Designing a Minibinder Against a PA Domain-Containing Protein

The target is a PA domain-containing protein from Episquamata, possibly just one domain of it. Its site combines a helix, neighbouring strands and several loops.

Target sequence: MFLVLQVQAGRAFIRAVHSHDSPSLDFRALPALFGPLLPTEGLTGSLVEASPANACLPIEGPPNASSAFIVLIRRYNCSFTTKVLHAQQAGFHAAIIYNVDSQTLVSMVREPDTVHHIRIPAVFTTDVASRILKRLHGKGRQTTDPWGSGGGRENG

Starting minibinder, 92 residues: QLLASYSMRDIVDQIKKFAKYLISLYKDKKKKKDKKDKKDDKDEEKKIRKFLKFLKDLIKDLLKDFPKYLSNDEIKELKDVLKEIKDELAKQ

Here is the predicted structure of the unmutated complex.
């Protein structure tokens, strides 16, 4: 299974592709308002769940450097730009940030007073989409974000 | 910041399409079992059966964990698809 991040007719979506001859599953997404645009042909890669899940600290890199990986990141606890910066620094080709306990999509904007050169595309998706993507990836029970104690939330 | 709430309609419709596709393919591979079968056909049948079990478990999870996002029609449609998958898997 692989993912394609794509924009068609001004709409971004995440396409989960099982095989050439099967239906795909498409999930609506919003691209970040910072960083590069998605390529016109879309961006293809294998899914990796961030560790730690919220990417508010540096995350583990992809399994190899020879193919493209897209990292799935949990919302909250730090800014969106911090999460995407950590994905970039770890060597991922794109980031998907998902909402928690909500089907609302958020437009990700750069934090004021920050100067970060984000060079990878990022998209935002829903809680349900993230659950389906995780199951399609075949990862069973993953330890959730170790920062998931019920403290205050930042927007990112 | 732009906030938008998205309905589950598109996801439910895609799951239904995927389930119907897999059930049709599974029935075709079971029918070819009566011919001199090839090893690749048996391997494909096992893969299709695994994906049907995956869809069964996914639909159960959606109905359990996310009913608040599903309309009554969407719940009924998912339950109908779940029953169809279970019935097909039981025809061993």
């Amino acid at each position: 299974m692989f993912l394609v991040l794509q924009v068609q007719a001004g709409r971004a979506f995440i396409r989960a592709v099982h095989s050439h001859d099967s239906p795909s599953l498409d999930f609506r997404a919003l691209p970040a308002l910072f960083g590069p645009l998605l390529p016109t042909e879309g961006l293809t890669g294998s899914l990796v769940e961030a560790s730690p899940a919220n990417a508010c600290l540096p995350i583990e890199g992809p399994p190899n450097a020879s193919s493209a990986f897209i990292v799935l990141i949990r919302r909250y606890n730090c800014s969106f730009t911090t999460k995407v910066l950590h994905a970039q620094q770890a060597g991922f080709h794109a980031a998907i940030i998902y909402n928690v306990d909500s089907q609302t999509l958020v437009s990700m904007v750069r934090e004021p007073d920050t100067v970060h050169h984000i060079r990878i595309p990022a998209v935002f998706t829903t809680d349900v989409a993230s659950r389906i993507l995780k199951r399609l990836h075949g990862k069973g029970r993953q330890t959730t974000d170790p920062w998931g104690s019920g403290g205050g939330r930042e927007n990112g | 910041q732009l906030l938008a709430s998205y309905s589950m309609r598109d996801i439910v419709d895609q799951i239904k399409k995927f389930a119907k596709y897999l059930i049709s393919l599974y029935k075709d591979k079971k029918k070819k079992k009566d011919k001199k079968d090839k090893k690749d056909d048996k391997d494909e049948e096992k893969k299709i059966r695994k994906f049907l079990k995956f869809l069964k478990d996914l639909i159960k999870d959606l109905l359990k964990d996310f009913p608040k996002y599903l309309s009554n029609d969407e719940i009924k449609e998912l339950k109908d698809v779940l029953k169809e998958i279970k019935d097909e898997l039981a025809k061993q």

Every structure and binding outcome here is a computer prediction, and none is measured. Each design mutates the current lead, the best binder so far.

Problem: Binder S7, in the first helix, has no stable target contact. Does S7Y favour binding or disfavour it?

Solution: It favours predicted binding and becomes the current lead. The tyrosine lies against target R28, T126 and V128, hydrogen bonding to T125, T126 and the R28 backbone. The binder shifts and gives up some other contacts, but the ring probably fills unused space.

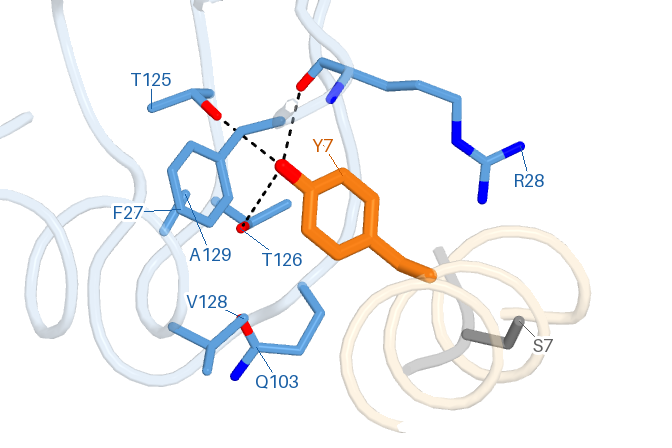
S7Y, with the old side chain gray, the new one orange, and target residues including R28, T125 and T126 blue. Each close-up shows one of several predicted models, with close polar atoms joined by dashes; only those that persist from model to model count as bonds in the text.

Problem: Binder Q14, in the first helix, hydrogen bonds to the target D26 backbone. In the second, D57 grazes target R135 and D65 pairs with target R131. Might you tell me whether Q14L/D57L/D65N makes a weaker binder?

Solution: Yes, far weaker in prediction. The binder cannot be placed reliably, so blaming lost polar bonds is only a guess.

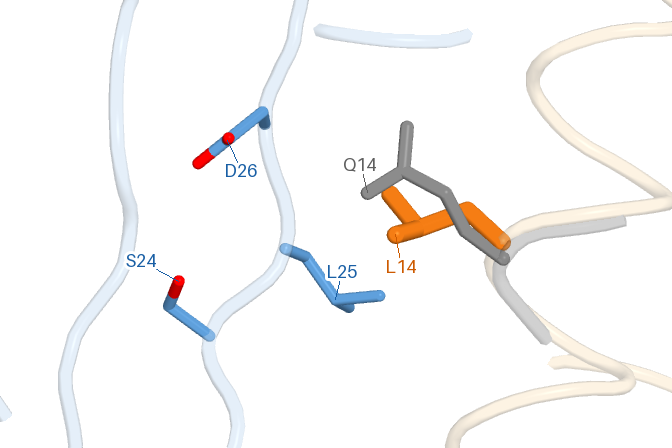
Q14L, laid onto the earlier design's pose, beside target S24, L25 and D26.

Problem: Binder F66, in the second helix, rests against target D127, V128 and R131. Could you say whether the binder attaches better after F66Y?

Solution: Yes, it is predicted to attach better, and the mutation is kept. The ring retains its neighbours, while the added hydroxyl hydrogen bonds to target D127, the likely source of the gain.

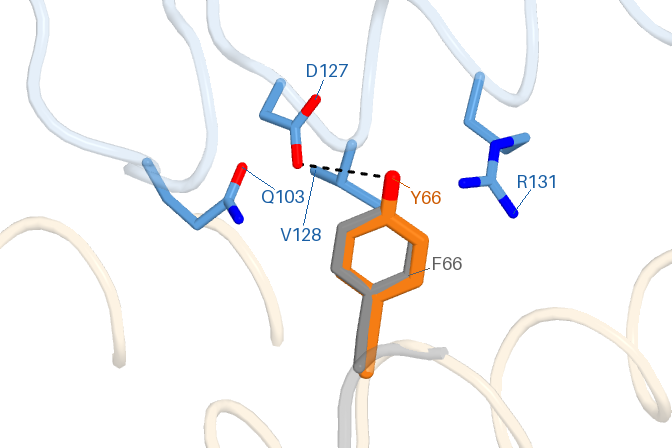
F66Y beside target D127, V128 and R131.

Problem: Binder L62, in the second helix, only brushes target V128. Does L62I make a better or a worse binder?

Solution: A far worse one, as modelled. Isoleucine grazes target I132, and binder Y69 loses a hydrogen bond to target D101. Branching near the backbone may disturb the helix, but the contacts hardly explain so large a drop.

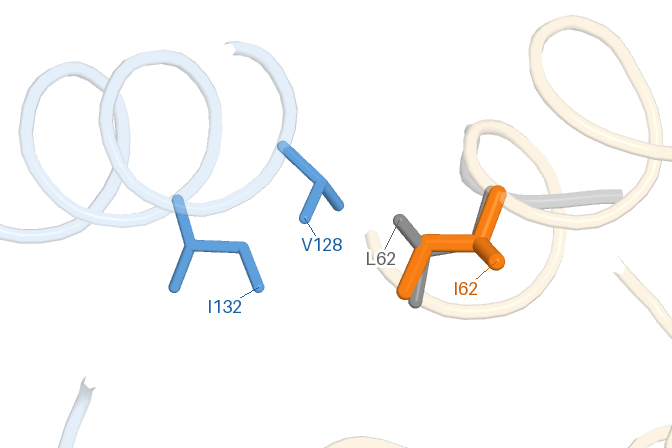
L62I beside target V128 and I132.

Problem: Binder Q14 bonds to the target D26 backbone, and binder D57 skims target R135. What is the impact of Q14E/D57G on binding strength?

Solution: Predicted strength falls sharply. Glutamate keeps the backbone bond, and binder D10 even gains a salt bridge to target R28. Perhaps the new charge repels target D26, or glycine loosens the helix.

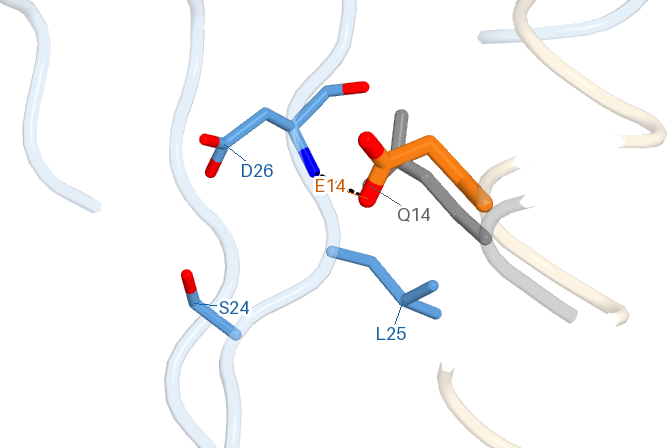
Q14E beside target S24, L25 and D26.

Problem: Binder Y7 hydrogen bonds to target T125 and the R28 backbone, while second-helix F54 leans on target R135 and L136. Is Y7F/F54L worth pursuing?

Solution: No, it is expected to bind worse. Both replacements preserve the packing, but phenylalanine lacks the hydroxyl for those bonds. That is a plausible cause, though F54L may contribute.

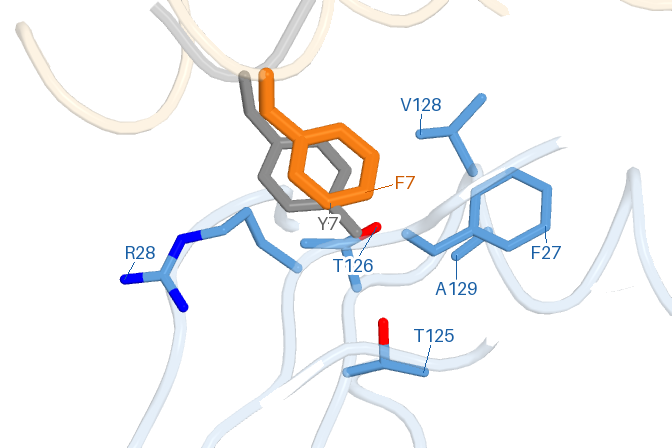
Y7F beside target F27, R28, T125 and T126.

Problem: Besides its hydrogen bonds, binder Y7 fits against target R28, T126, V128 and A129. Does Y7W favour binding or disfavour it?

Solution: It strongly disfavours modelled binding. Tryptophan touches only target R28, and binder K68 and Y69 lose bonds to target D101. The larger ring probably cannot fit where tyrosine does.

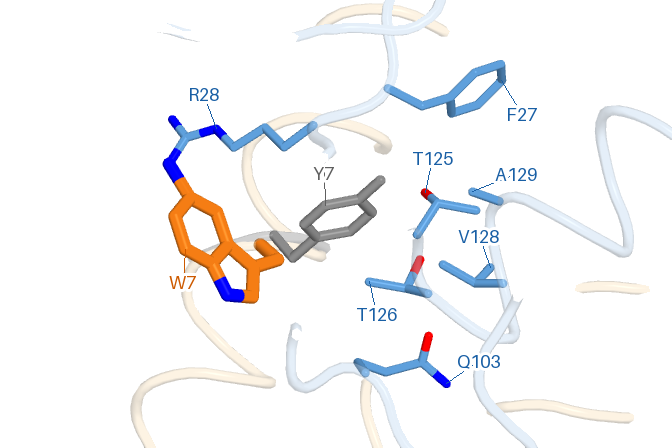
Y7W beside target R28, T126, V128 and A129.

Problem: Binder R49, in the second helix, makes no lasting target contact. Does R49K make this a weaker binder?

Solution: Not weaker, just about equivalent in prediction, so the current lead stays. Lysine keeps the charge and likewise stays off the target.

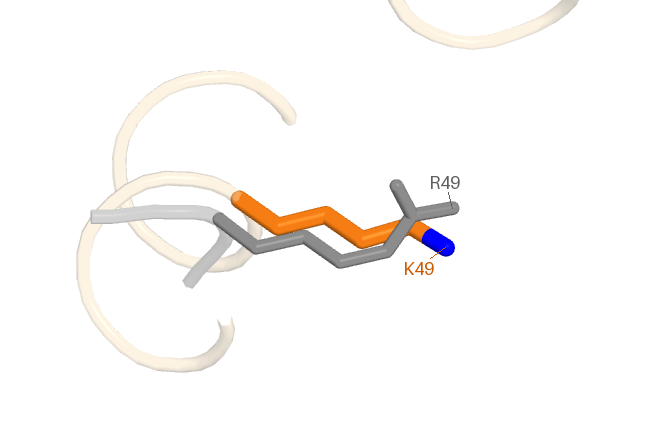
R49K, with no target residue near enough to draw.

Problem: Binder Y21, in the first helix, touches target P23 and hydrogen bonds to the target D21 backbone. Does the binder attach better after Y21N?

Solution: No, it is predicted to attach about as before. Asparagine loses both contacts, suggesting that tyrosine contributes little at this loop.

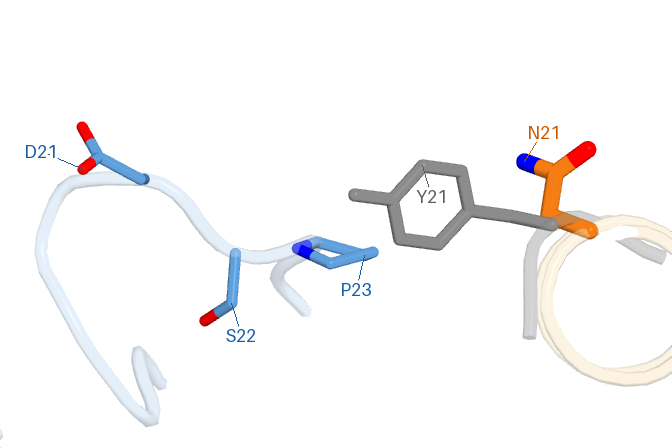
Y21N beside target D21, S22 and P23.

Problem: Along the binder's second helix, F51 meets target H18, L62 brushes target V128, and K68 pairs with target D101. Would you judge F51V/L62M/K68M a better or a worse binder?

Solution: A much worse one, by prediction. Valine scarcely reaches target H18, neither methionine holds a contact, and binder Y66 loses its bond to target D127. Reduced packing and the missing lysine charge could both matter.

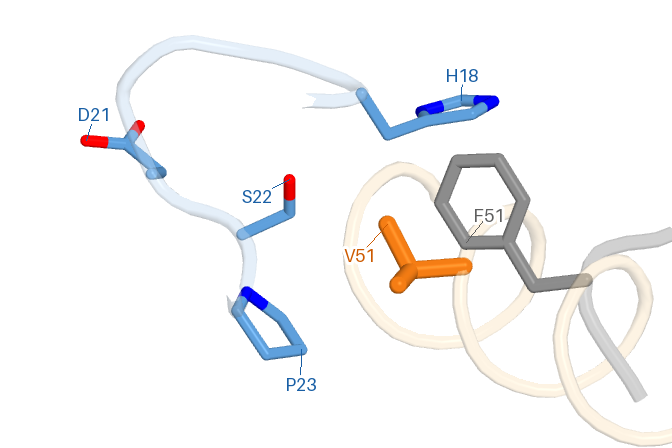
F51V beside target H18, D21, S22 and P23.

Problem: Binder Y21 contacts target D21 and P23, and binder F54 covers target R135 and L136. How does Y21W/F54T affect binding strength?

Solution: Computed strength increases, making this the current lead. Tryptophan spreads across target D21, S22 and P23, while threonine still touches target R135. Binder K17 and F18 gain contacts nearby, although Y7 loses its hydrogen bonds to target R28 and T125. Broader loop coverage may help, but neither mutation is tested alone.

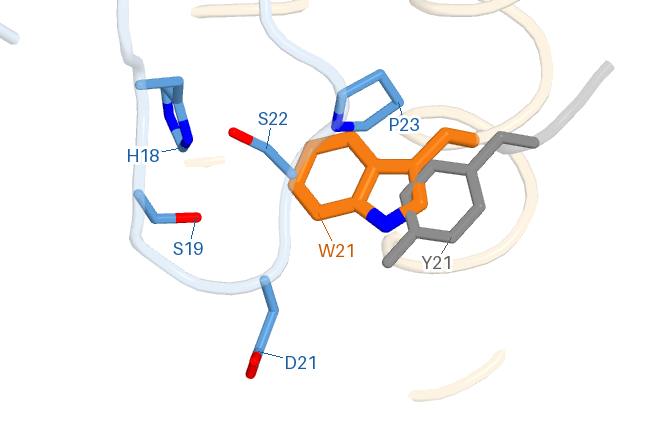
Y21W beside target H18, D21, S22 and P23.

Problem: Binder L58, in the second helix, sits against target I132 and R135. Is L58E worth pursuing?

Solution: No, predicted binding is far worse. Glutamate keeps both neighbours and adds a salt bridge to target R135, which probably cannot repay the cost of placing a charge against hydrophobic I132.

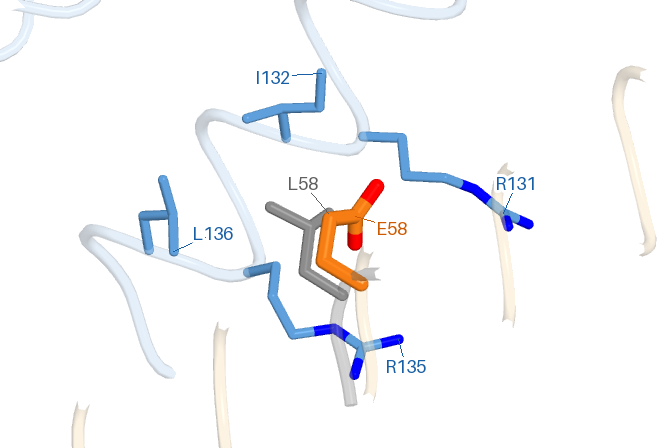
L58E beside target R131, I132, R135 and L136.

Problem: Binder K17, in the first helix, touches target P23, and binder F51 nestles against target M1, H18 and L136. Does K17Q/F51L favour binding or disfavour it?

Solution: Neither, it seems from the prediction. Glutamine still touches target P23 and leucine retains only target H18, which apparently suffices.

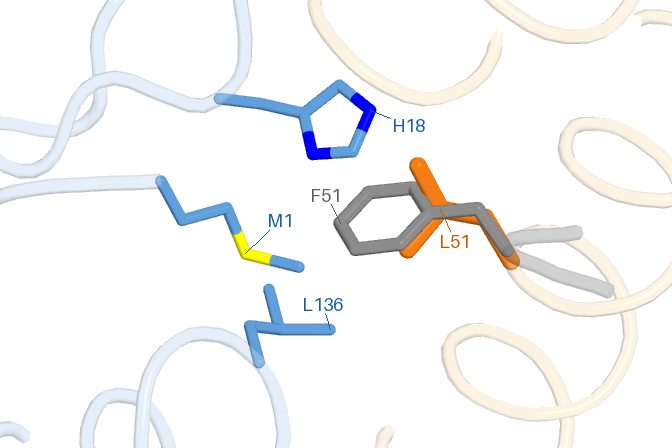
F51L beside target M1, H18 and L136.

Problem: Binder K46, in the second helix, has no settled partner on the target. Might K46Q weaken binding?

Solution: No, modelled binding is roughly equivalent. Glutamine finds no partner either, so this charge appears unimportant to the interface.

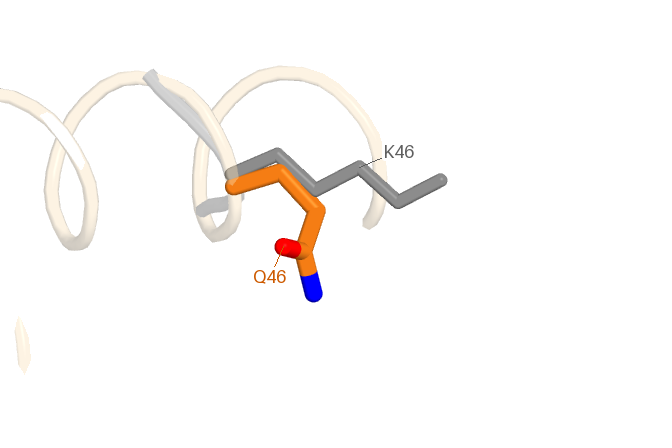
K46Q, with no target residue close enough to show.

Problem: Binder L3, Y6 and L25, all in the first helix, have no persistent target contacts in the current lead. Does the binder attach better after L3E/Y6R/L25K?

Solution: Yes, it is predicted to attach better, and all three are kept. Binder K25 forms a salt bridge with target D21, whose backbone gains a hydrogen bond from binder W21. Binder E3 grazes target R28, while R6 stays free. The new charge pair is a likely contributor, though its effect is not isolated.

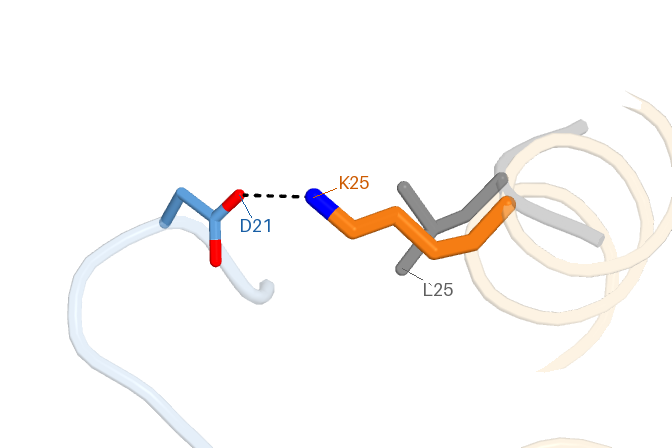
Binder mutation L25K beside target D21.

Problem: Binder Q14 lies on target L25 and D26, bonding to the latter's backbone, and second-helix D61 pairs with target R135. Is Q14S/D61E a better or a worse binder?

Solution: A worse one, as computed. Serine bonds to the target S24 backbone instead, glutamate bridges target R131 and R135, and binder K68 loses target D101. Serine may be too short to replace glutamine's packing, though D61E could share the blame.

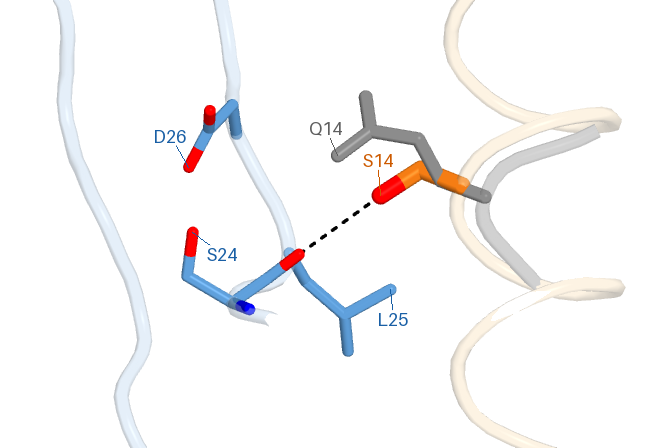
Q14S beside target S24, L25 and D26.

Problem: Binder A4, early in the first helix, now lacks any regular target contact. What does A4D do to binding strength?

Solution: Predicted strength is essentially unaffected. Aspartate gains a salt bridge to target R28, perhaps too exposed to water to add much.

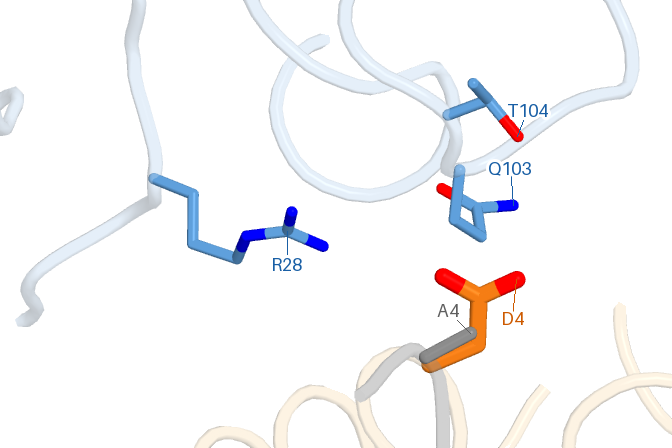
A4D beside target R28, Q103 and T104.

Problem: Binder L58 presses against target R131, I132, R135 and L136. Is L58I worth pursuing?

Solution: Not for binding, which is predicted to stay about the same. Isoleucine keeps all those contacts except R131, suggesting that another hydrophobic side chain of similar size can serve.

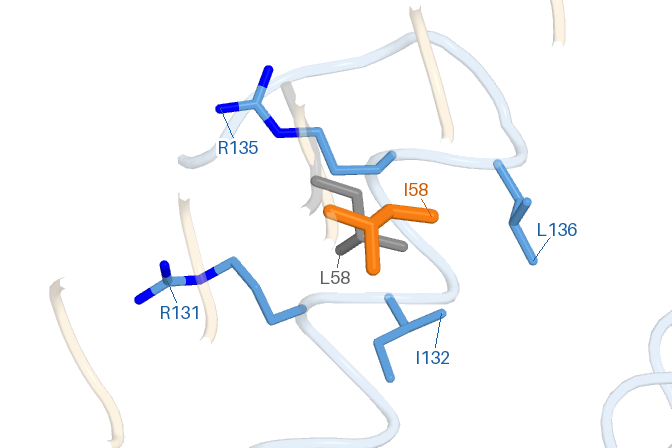
L58I beside target R131, I132, R135 and L136.

The best design overall carries L3E/Y6R/S7Y/Y21W/L25K/F54T/F66Y. It is predicted to bind far better than the start, with a confidently modelled interface.

Final sequence: QLEASRYMRDIVDQIKKFAKWLISKYKDKKKKKDKKDKKDDKDEEKKIRKFLKTLKDLIKDLLKDYPKYLSNDEIKELKDVLKEIKDELAKQ

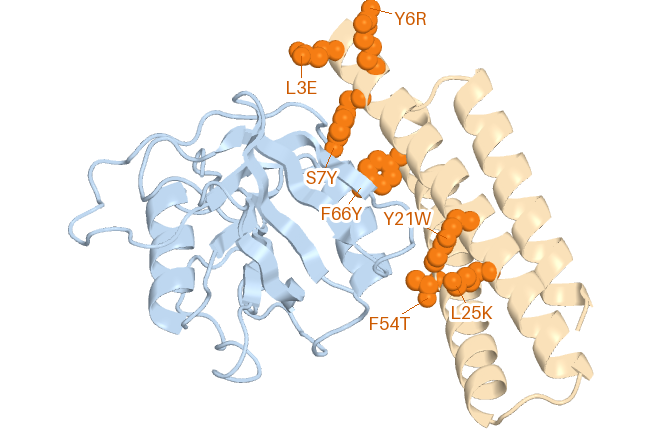
The final complex, with the target pale blue, the binder pale orange, and side chains that differ from the start as orange spheres.

So what does this target want? The predictions most clearly favour tyrosines at binder positions 7 and 66, combining ring packing with hydrogen bonds around target T126 and D127. They also favour leucine or isoleucine at 58, against target I132 and L136, and retaining leucine at 62.

Evidence from combined mutations is less certain. It supports binder glutamine at 14 against the target D26 backbone, tryptophan at 21 over the target's D21 to P23 loop together with threonine at 54, and lysine at 25 facing target D21. Binder D61, D65 and K68 complement the charges of target R135, R131 and D101, respectively.

The predictions disfavour tryptophan at 7, glutamate at 58, isoleucine at 62, and every tested combination that replaces Q14. An extra salt bridge alone promises no gain, least of all where it costs a hydrophobic side chain.